# A nanobody against a plasmid stabilization system protein

The target is a plasmid stabilization system protein from Myxococcota.

Target sequence: MRLRFHPLARIEYVEAIVYLEQRREGYGERFEAEVDAVLDRARHFPRSGAQVPGFPSQVDVRAFPLRVFRYTLMVGFEGDSAVVYAVAHQQRRPSYWKDRA

Starting nanobody, numbered sequentially along the chain: DVQLVESGGGLVQPGGSLRLSCAASGFTFSLYTMGWFRQAPGKEREFIGSIRPVTGRTFYAVSEKGRFTISRDNSKNTLYLQMNSLRPEDTAVYYCAATENGPWEENFDYWGQGTLVTVSS

Folding the sequences together gives this model.
Amino acid sequence: MRLRFHPLARIEYVEAIVYLEQRREGYGERFEAEVDAVLDRARHFPRSGAQVPGFPSQVDVRAFPLRVFRYTLMVGFEGDSAVVYAVAHQQRRPSYWKDRA
Amino acid sequence: DVQLVESGGGLVQPGGSLRLSCAASGFTFSLYTMGWFRQAPGKEREFIGSIRPVTGRTFYAVSEKGRFTISRDNSKNTLYLQMNSLRPEDTAVYYCAATENGPWEENFDYWGQGTLVTVSS
């Protein structure tokens, strides 16, 4: 399954890595590794994420929370493709990213 | 336009070393995951490894067994592959590749034209 980042989600991803590395040396690498592991699982098992309501039936959007860091990955699945719509810090409004889809 | 240009290939004896370079232009190099692949004659393209843009974290395919080292210099927009203890089975065309997405080999979007490495006595 091919996976891409929405441009705004990529900005959020890079900002999260930089922020976490500034908090503590090595946290950016651990965050990146956890994101890779979660997205690899999502690629193989889309239904392992909690379904996010409010999208057309052709688009299956799922939430994949990180275990260690306070972020949730919002991933849409359509055909053999996946798009990361948000790398959302859990303090943000829950739906701020939905117009990206 | 995105361009990836590999260099440093050539003829080397078994047990030798070689350093490949990949000059990148047409995109913000420091934001891209870079990867190395190779294709031996008559074989499928093989993933060697990748290096992340922000953290510099590397990932290597199990088959390379510690003989190869991937590095990058964001100030020069250049990706490197250091190959040591070369063997005849390392003979292949070596490709540089780039993606702004996850590190999986099916996600690489941009490719160089390749540089030939021949390991022979």

Every structure and binding effect here is computed rather than measured.

## CDR3 between strand and helix

Binding with Asn101Tyr, in the nanobody's CDR3, is predicted to improve. The asparagine lies along a target strand, against Arg4 and hydrogen bonded to the Phe5 backbone. Tyrosine instead reaches among the target's Leu3, Phe5, Tyr13, Val35 and Leu39, and hydrogen bonds to Asp36. A ring with a polar tip probably suits this hydrophobic patch and its acidic rim. This variant becomes the parent, on which further changes are made.

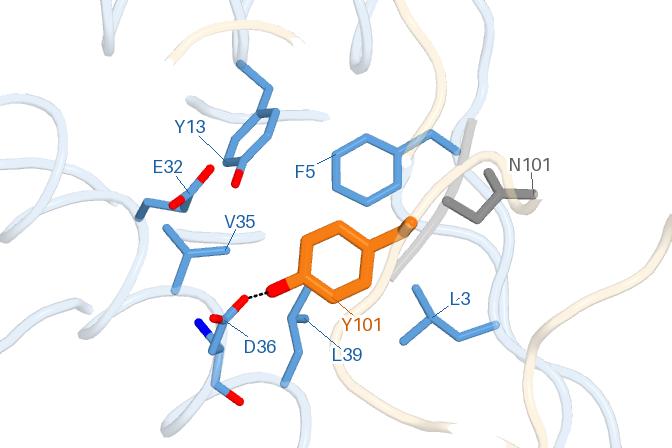
Asn101Tyr, with the old side chain gray, the new one orange, and target residues including Leu3, Phe5, Tyr13 and Asp36 blue. Each close-up shows one of several predicted models, with close polar atoms joined by dashes; the text goes by what most predictions agree on, which may be fewer bonds.

There is reason to expect that Asn107Asp, also in CDR3, makes binding weaker. The asparagine hydrogen bonds to the backbone of target Leu3, whereas aspartate only grazes the strand, and the binder's Tyr101 loses part of its hold on target Asp36. A plausible cause is that a carboxylate cannot donate a hydrogen bond as an amide can. Asn107 stays.

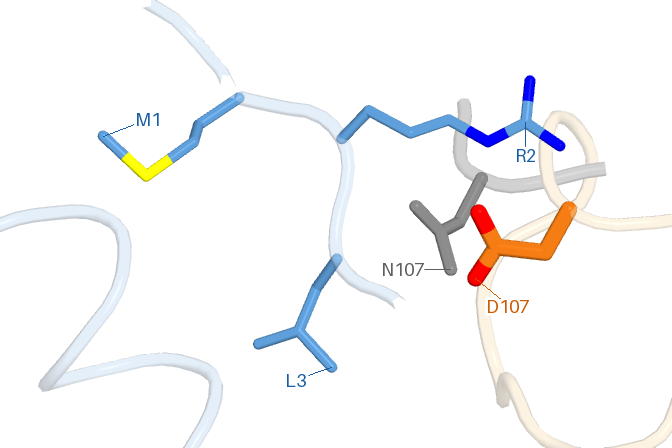
Asn107Asp beside target Met1, Arg2 and Leu3.

The predicted effect of Tyr101Asn with Phe108Arg on affinity is severely detrimental. No reliable pose emerges, so there are no new contacts to read. Losing the well-packed tyrosine is the natural suspect, since the binder's Phe108 only brushes target Arg2, but the changes cannot be separated. Neither is kept.

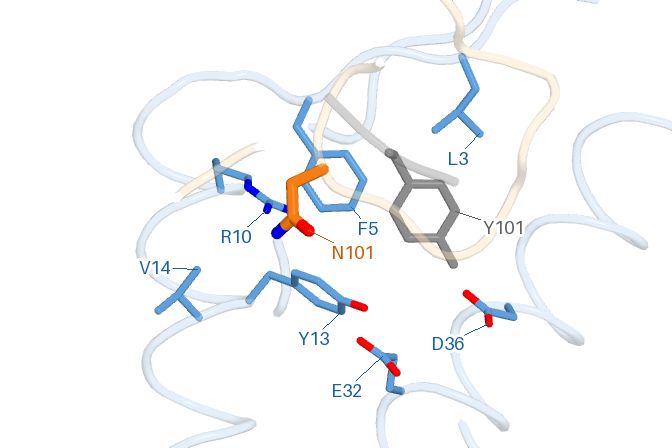
Tyr101Asn laid onto the parent's pose, with target residues including Leu3, Phe5, Tyr13 and Asp36.

Binding with Thr99Ala, at the start of CDR3, improves in the model. Neither side chain touches the target consistently, though the neighboring Glu100 now rests against target Arg4. The smaller residue may let the loop settle differently, but its own contacts offer no explanation. Ala99 joins Tyr101 in the parent.

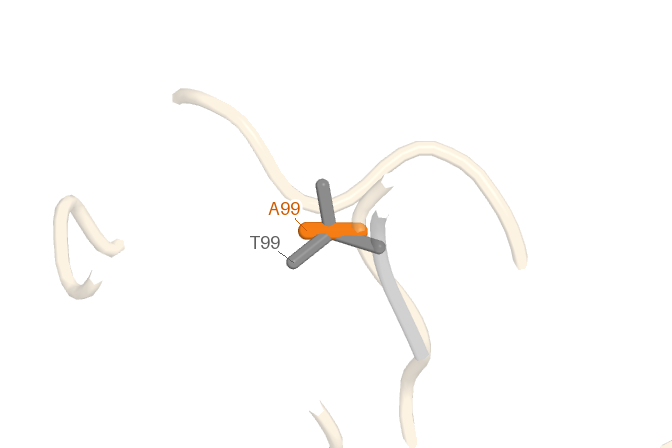
Thr99Ala, with no target residue near enough to draw.

## CDR2 and the acidic helix

We can expect Thr55Met in CDR2, together with Gly102His in CDR3, to weaken binding. Methionine extends to target Ile17, Glu21 and Gly28 but gives up threonine's hydrogen bond to Glu32, and the binder's Arg52 and Arg57 lose their salt bridges to that glutamate. Histidine makes no lasting contact where glycine skimmed target Asp36. The polar losses may outweigh the added packing, though neither change can be blamed individually. The parent stands.

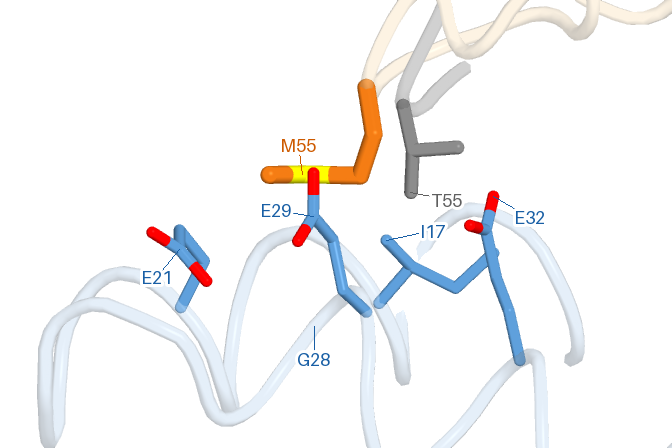
Thr55Met among target Ile17, Glu21, Gly28, Glu29 and Glu32.

The computed effect of Arg57Lys, in CDR2, is detrimental to affinity. Arginine forms salt bridges with target Glu32 and Asp36, a helical turn apart, while lysine merely lies against Glu29. The broad guanidinium seems better able to span those acids. Farther off, the binder's Glu100 loses contacts with target Arg4, Phe5 and Arg10, so the cost may not be wholly local. The variant is set aside.

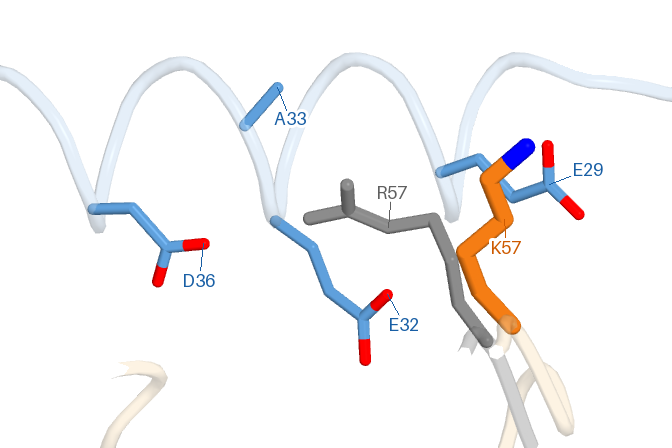
Arg57Lys facing target Glu29, Glu32, Ala33 and Asp36.

## Around target Arg10

Binding with Glu100Ala, in CDR3, is predicted to worsen. Glutamate pairs with the target's Arg4 and Arg10 and hydrogen bonds to the Phe5 backbone. Alanine offers only packing against Arg10, which suggests that this basic patch rewards a negative charge. The parent keeps Glu100.

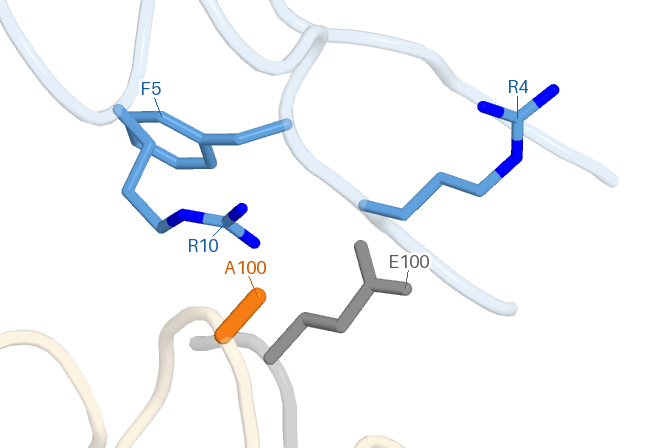
Glu100Ala with target Arg4, Phe5 and Arg10.

There is reason to expect that Leu31Tyr, in CDR1, makes binding neither stronger nor weaker. Leucine leans on target Arg10 and hydrogen bonds to it through the main chain. Tyrosine keeps the packing and reaches target Val14, but the hydrogen bond goes. Gain and loss may roughly cancel, and the change is not adopted.

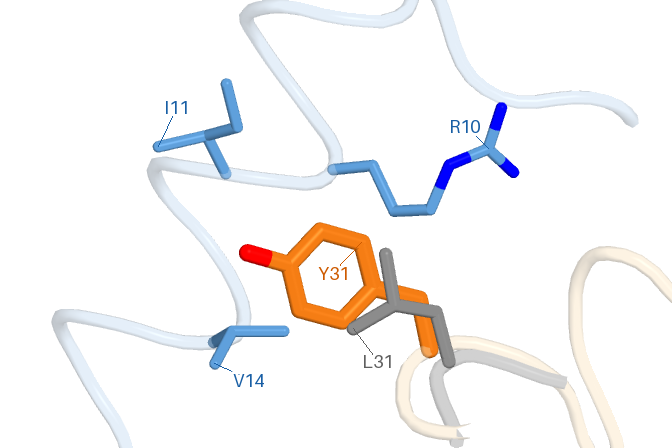
Leu31Tyr beside target Arg10, Ile11 and Val14.

For Glu100Thr, the expected effect on affinity is unfavorable. Threonine preserves the bond to the target's Phe5 backbone and touches Arg10, but cannot form salt bridges. In CDR1, Tyr32 gains a hydrogen bond to that arginine as Leu31 loses its own. Together with the alanine result, this argues that polarity is no substitute for charge here, and glutamate stays.

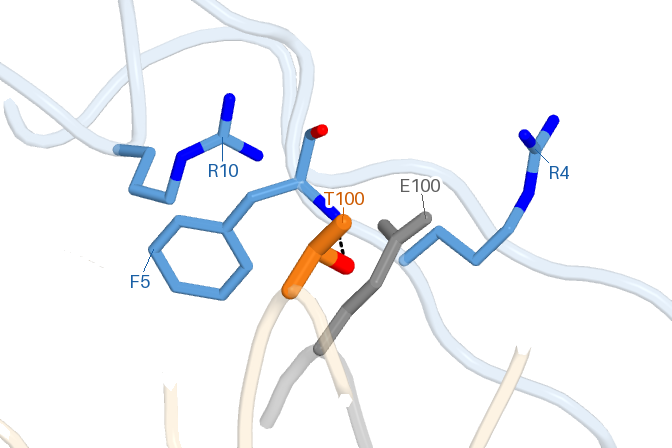
Glu100Thr with target Arg4, Phe5 and Arg10.

## CDR3 near target Asp36

Modelled binding with Gly102Tyr worsens sharply. Glycine just reaches target Asp36, tyrosine finds no stable partner, and the binder's Glu100 no longer packs against target Arg4. These small differences hardly account for so large a drop. The loop may need glycine's size or backbone freedom, which would also fit the earlier variant containing His102. Glycine is retained.

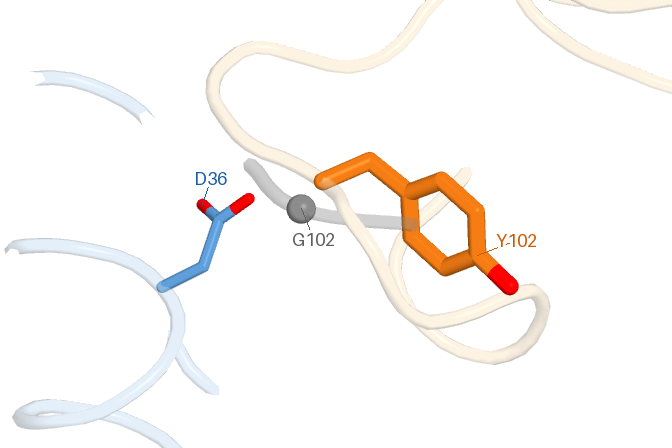
Gly102Tyr near target Asp36.

We can expect Tyr101His combined with Asn107Leu to make binding much weaker. The model cannot place this variant with confidence. Histidine is smaller and more polar than the tyrosine in the target's hydrophobic patch, and leucine lacks the amide that bonds to target Leu3. Either could matter, and both are dropped.

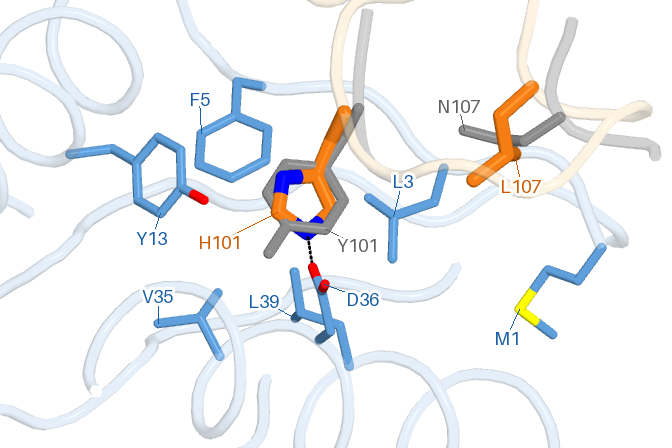
Tyr101His and Asn107Leu, with target residues including Leu3, Phe5, Tyr13 and Asp36.

## CDR1 and CDR2 across the helices

The predicted effect of Leu31Phe with Arg57Lys on affinity is beneficial. Phenylalanine reaches target Val14, as tyrosine did, while preserving leucine's packing and main-chain hydrogen bond with Arg10. Lysine trades the salt bridges to target Glu32 and Asp36 for a pairing with Glu29. Elsewhere, the binder's Val54 gains target Val18 and its Tyr101 gains target Asp40, while Thr55 loses packing and Glu100 loses its salt bridge to target Arg4.

Since Arg57Lys alone is unfavorable in the same parent, Phe31 appears to make the difference, although we cannot tell whether it would help without the lysine. Both changes enter the parent.

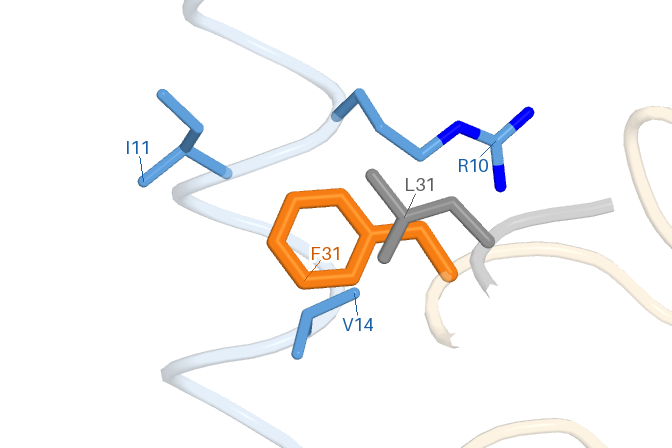
Leu31Phe beside target Arg10, Ile11 and Val14.

## CDR3 toward target Asp40

Binding with Tyr101Lys is computed to worsen greatly. In this parent the tyrosine has shifted along the target helix, lying against Leu3, Asp36 and Leu39 and hydrogen bonding to Asp40 and Arg43. Lysine yields no trustworthy pose. Despite the nearby acids, a flexible cation apparently cannot replace the ring and its hydroxyl, so Tyr101 remains.

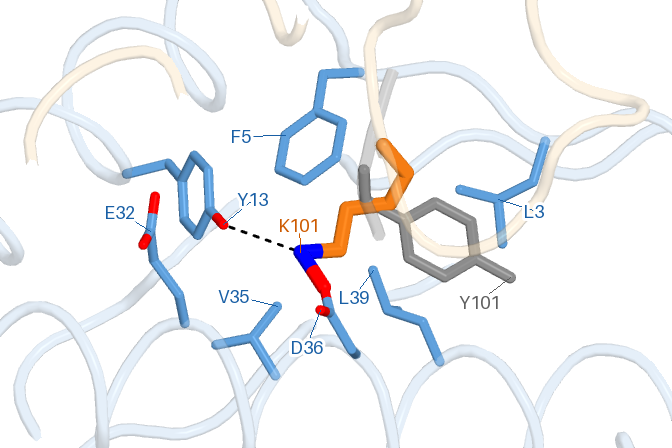
Tyr101Lys, with target residues including Leu3, Phe5, Asp36 and Leu39.

There is reason to expect that Asn107Ser weakens binding. By now the asparagine only brushes target Asp40, and serine has no persistent contact. The binder's Trp104 gains packing, but Tyr101 slips from target Asp36, and its Arg52 and Lys57 lose their respective salt bridges to target Glu32 and Glu29. The effect looks indirect, perhaps through loop shape. Asn107 is kept.

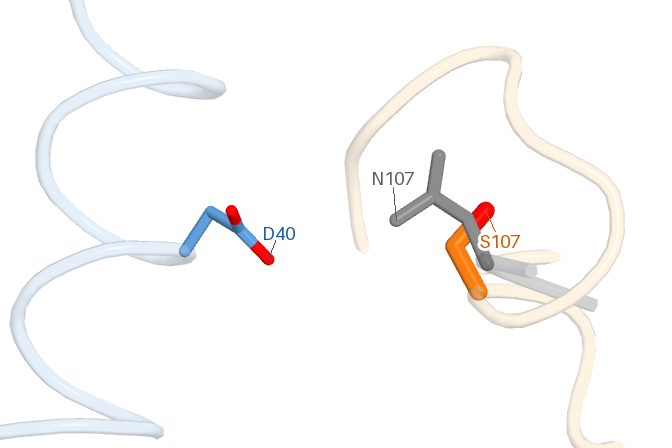
Asn107Ser near target Asp40.

From Trp104Tyr, essentially no effect on affinity is expected. The tryptophan lies against the target helix in the starting design, but in this parent neither ring makes lasting contact, which may explain the tolerance. The binder's Arg52 loses its salt bridge to target Glu32, and Tyr101 its packing against target Asp40, without evident cost. The parent is unchanged.

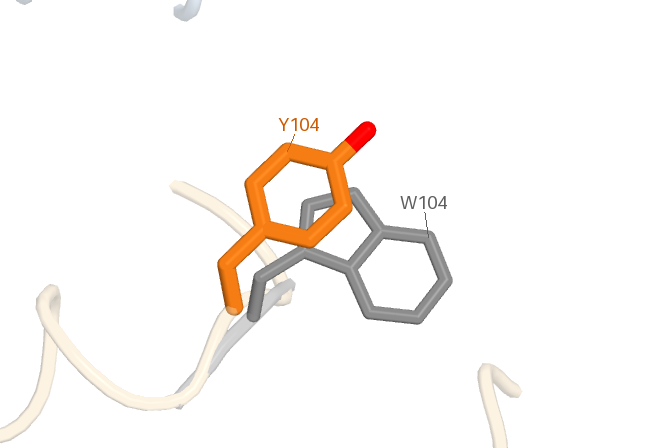
Trp104Tyr, with no target residue close enough to show.

## The helix face around target Val14

Binding with Phe31Tyr and Tyr32Leu, both in CDR1, is predicted to worsen markedly. Tyr31 keeps target Val14 but lets go of Arg10, and Leu32 scarcely reaches the arginine that Tyr32 rested against. The binder's Glu100 also loses contacts with the target strand, while Tyr101 shifts toward target Phe5 and Tyr13. A looser enclosure of Arg10 is a reasonable reading, but the share of each change is unknown. Neither is carried forward.

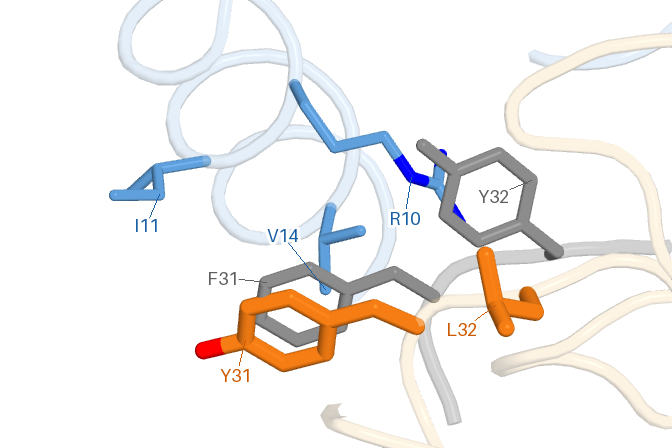
Phe31Tyr and Tyr32Leu with target Arg10, Ile11 and Val14.

We can expect Val54Ile, in CDR2, to make binding far weaker. Both side chains sit on target Val14, Ile17 and Val18, so the local contacts do not explain it. The binder's Thr55 gains packing, while its Phe31 loses packing against target Arg10 and its Glu100 loses contacts with target Arg4 and Phe5. Perhaps the extra bulk tilts the nanobody. Valine stays.

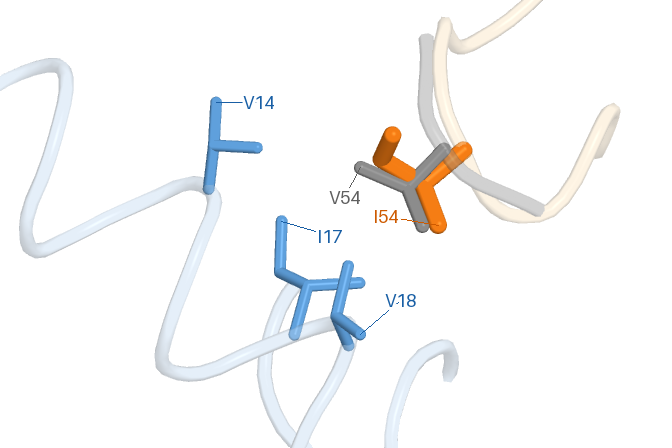
Val54Ile against target Val14, Ile17 and Val18.

## The whole interface

The best design carries Leu31Phe, Arg57Lys, Thr99Ala and Asn101Tyr. It is predicted to bind far better than the starting nanobody, with a confidently modelled interface.

Final sequence: DVQLVESGGGLVQPGGSLRLSCAASGFTFSFYTMGWFRQAPGKEREFIGSIRPVTGKTFYAVSEKGRFTISRDNSKNTLYLQMNSLRPEDTAVYYCAAAEYGPWEENFDYWGQGTLVTVSS

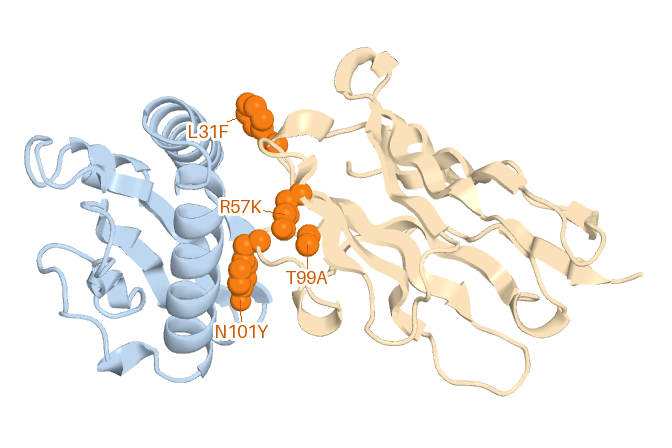
The final complex, with the target pale blue, the binder pale orange, and side chains that differ from the start as orange spheres.

In CDR3, the predictions favor tyrosine at 101, combining hydrophobic packing between the target's strand and helix with hydrogen bonds at the rim. Around it they favor alanine at 99, an acid at 100 facing target Arg10, glycine at 102 and asparagine at 107. Position 104 accepts tryptophan or tyrosine.

In CDR1 they favor the rings of Phe31 and Tyr32 against target Arg10, with the main-chain hydrogen bond intact. In CDR2 they favor a compact valine at 54 on the hydrophobic helix face, while Arg52, Thr55 and Lys57 meet the target's Glu29, Glu32 and Asp36 with positive charge and hydrogen bonding. Arg52 is never varied, and lysine at 57 is supported only alongside Phe31.

The predictions argue against replacing Tyr101, neutralizing Glu100, adding bulk at binder positions 54 or 102, or loosening the hold on target Arg10.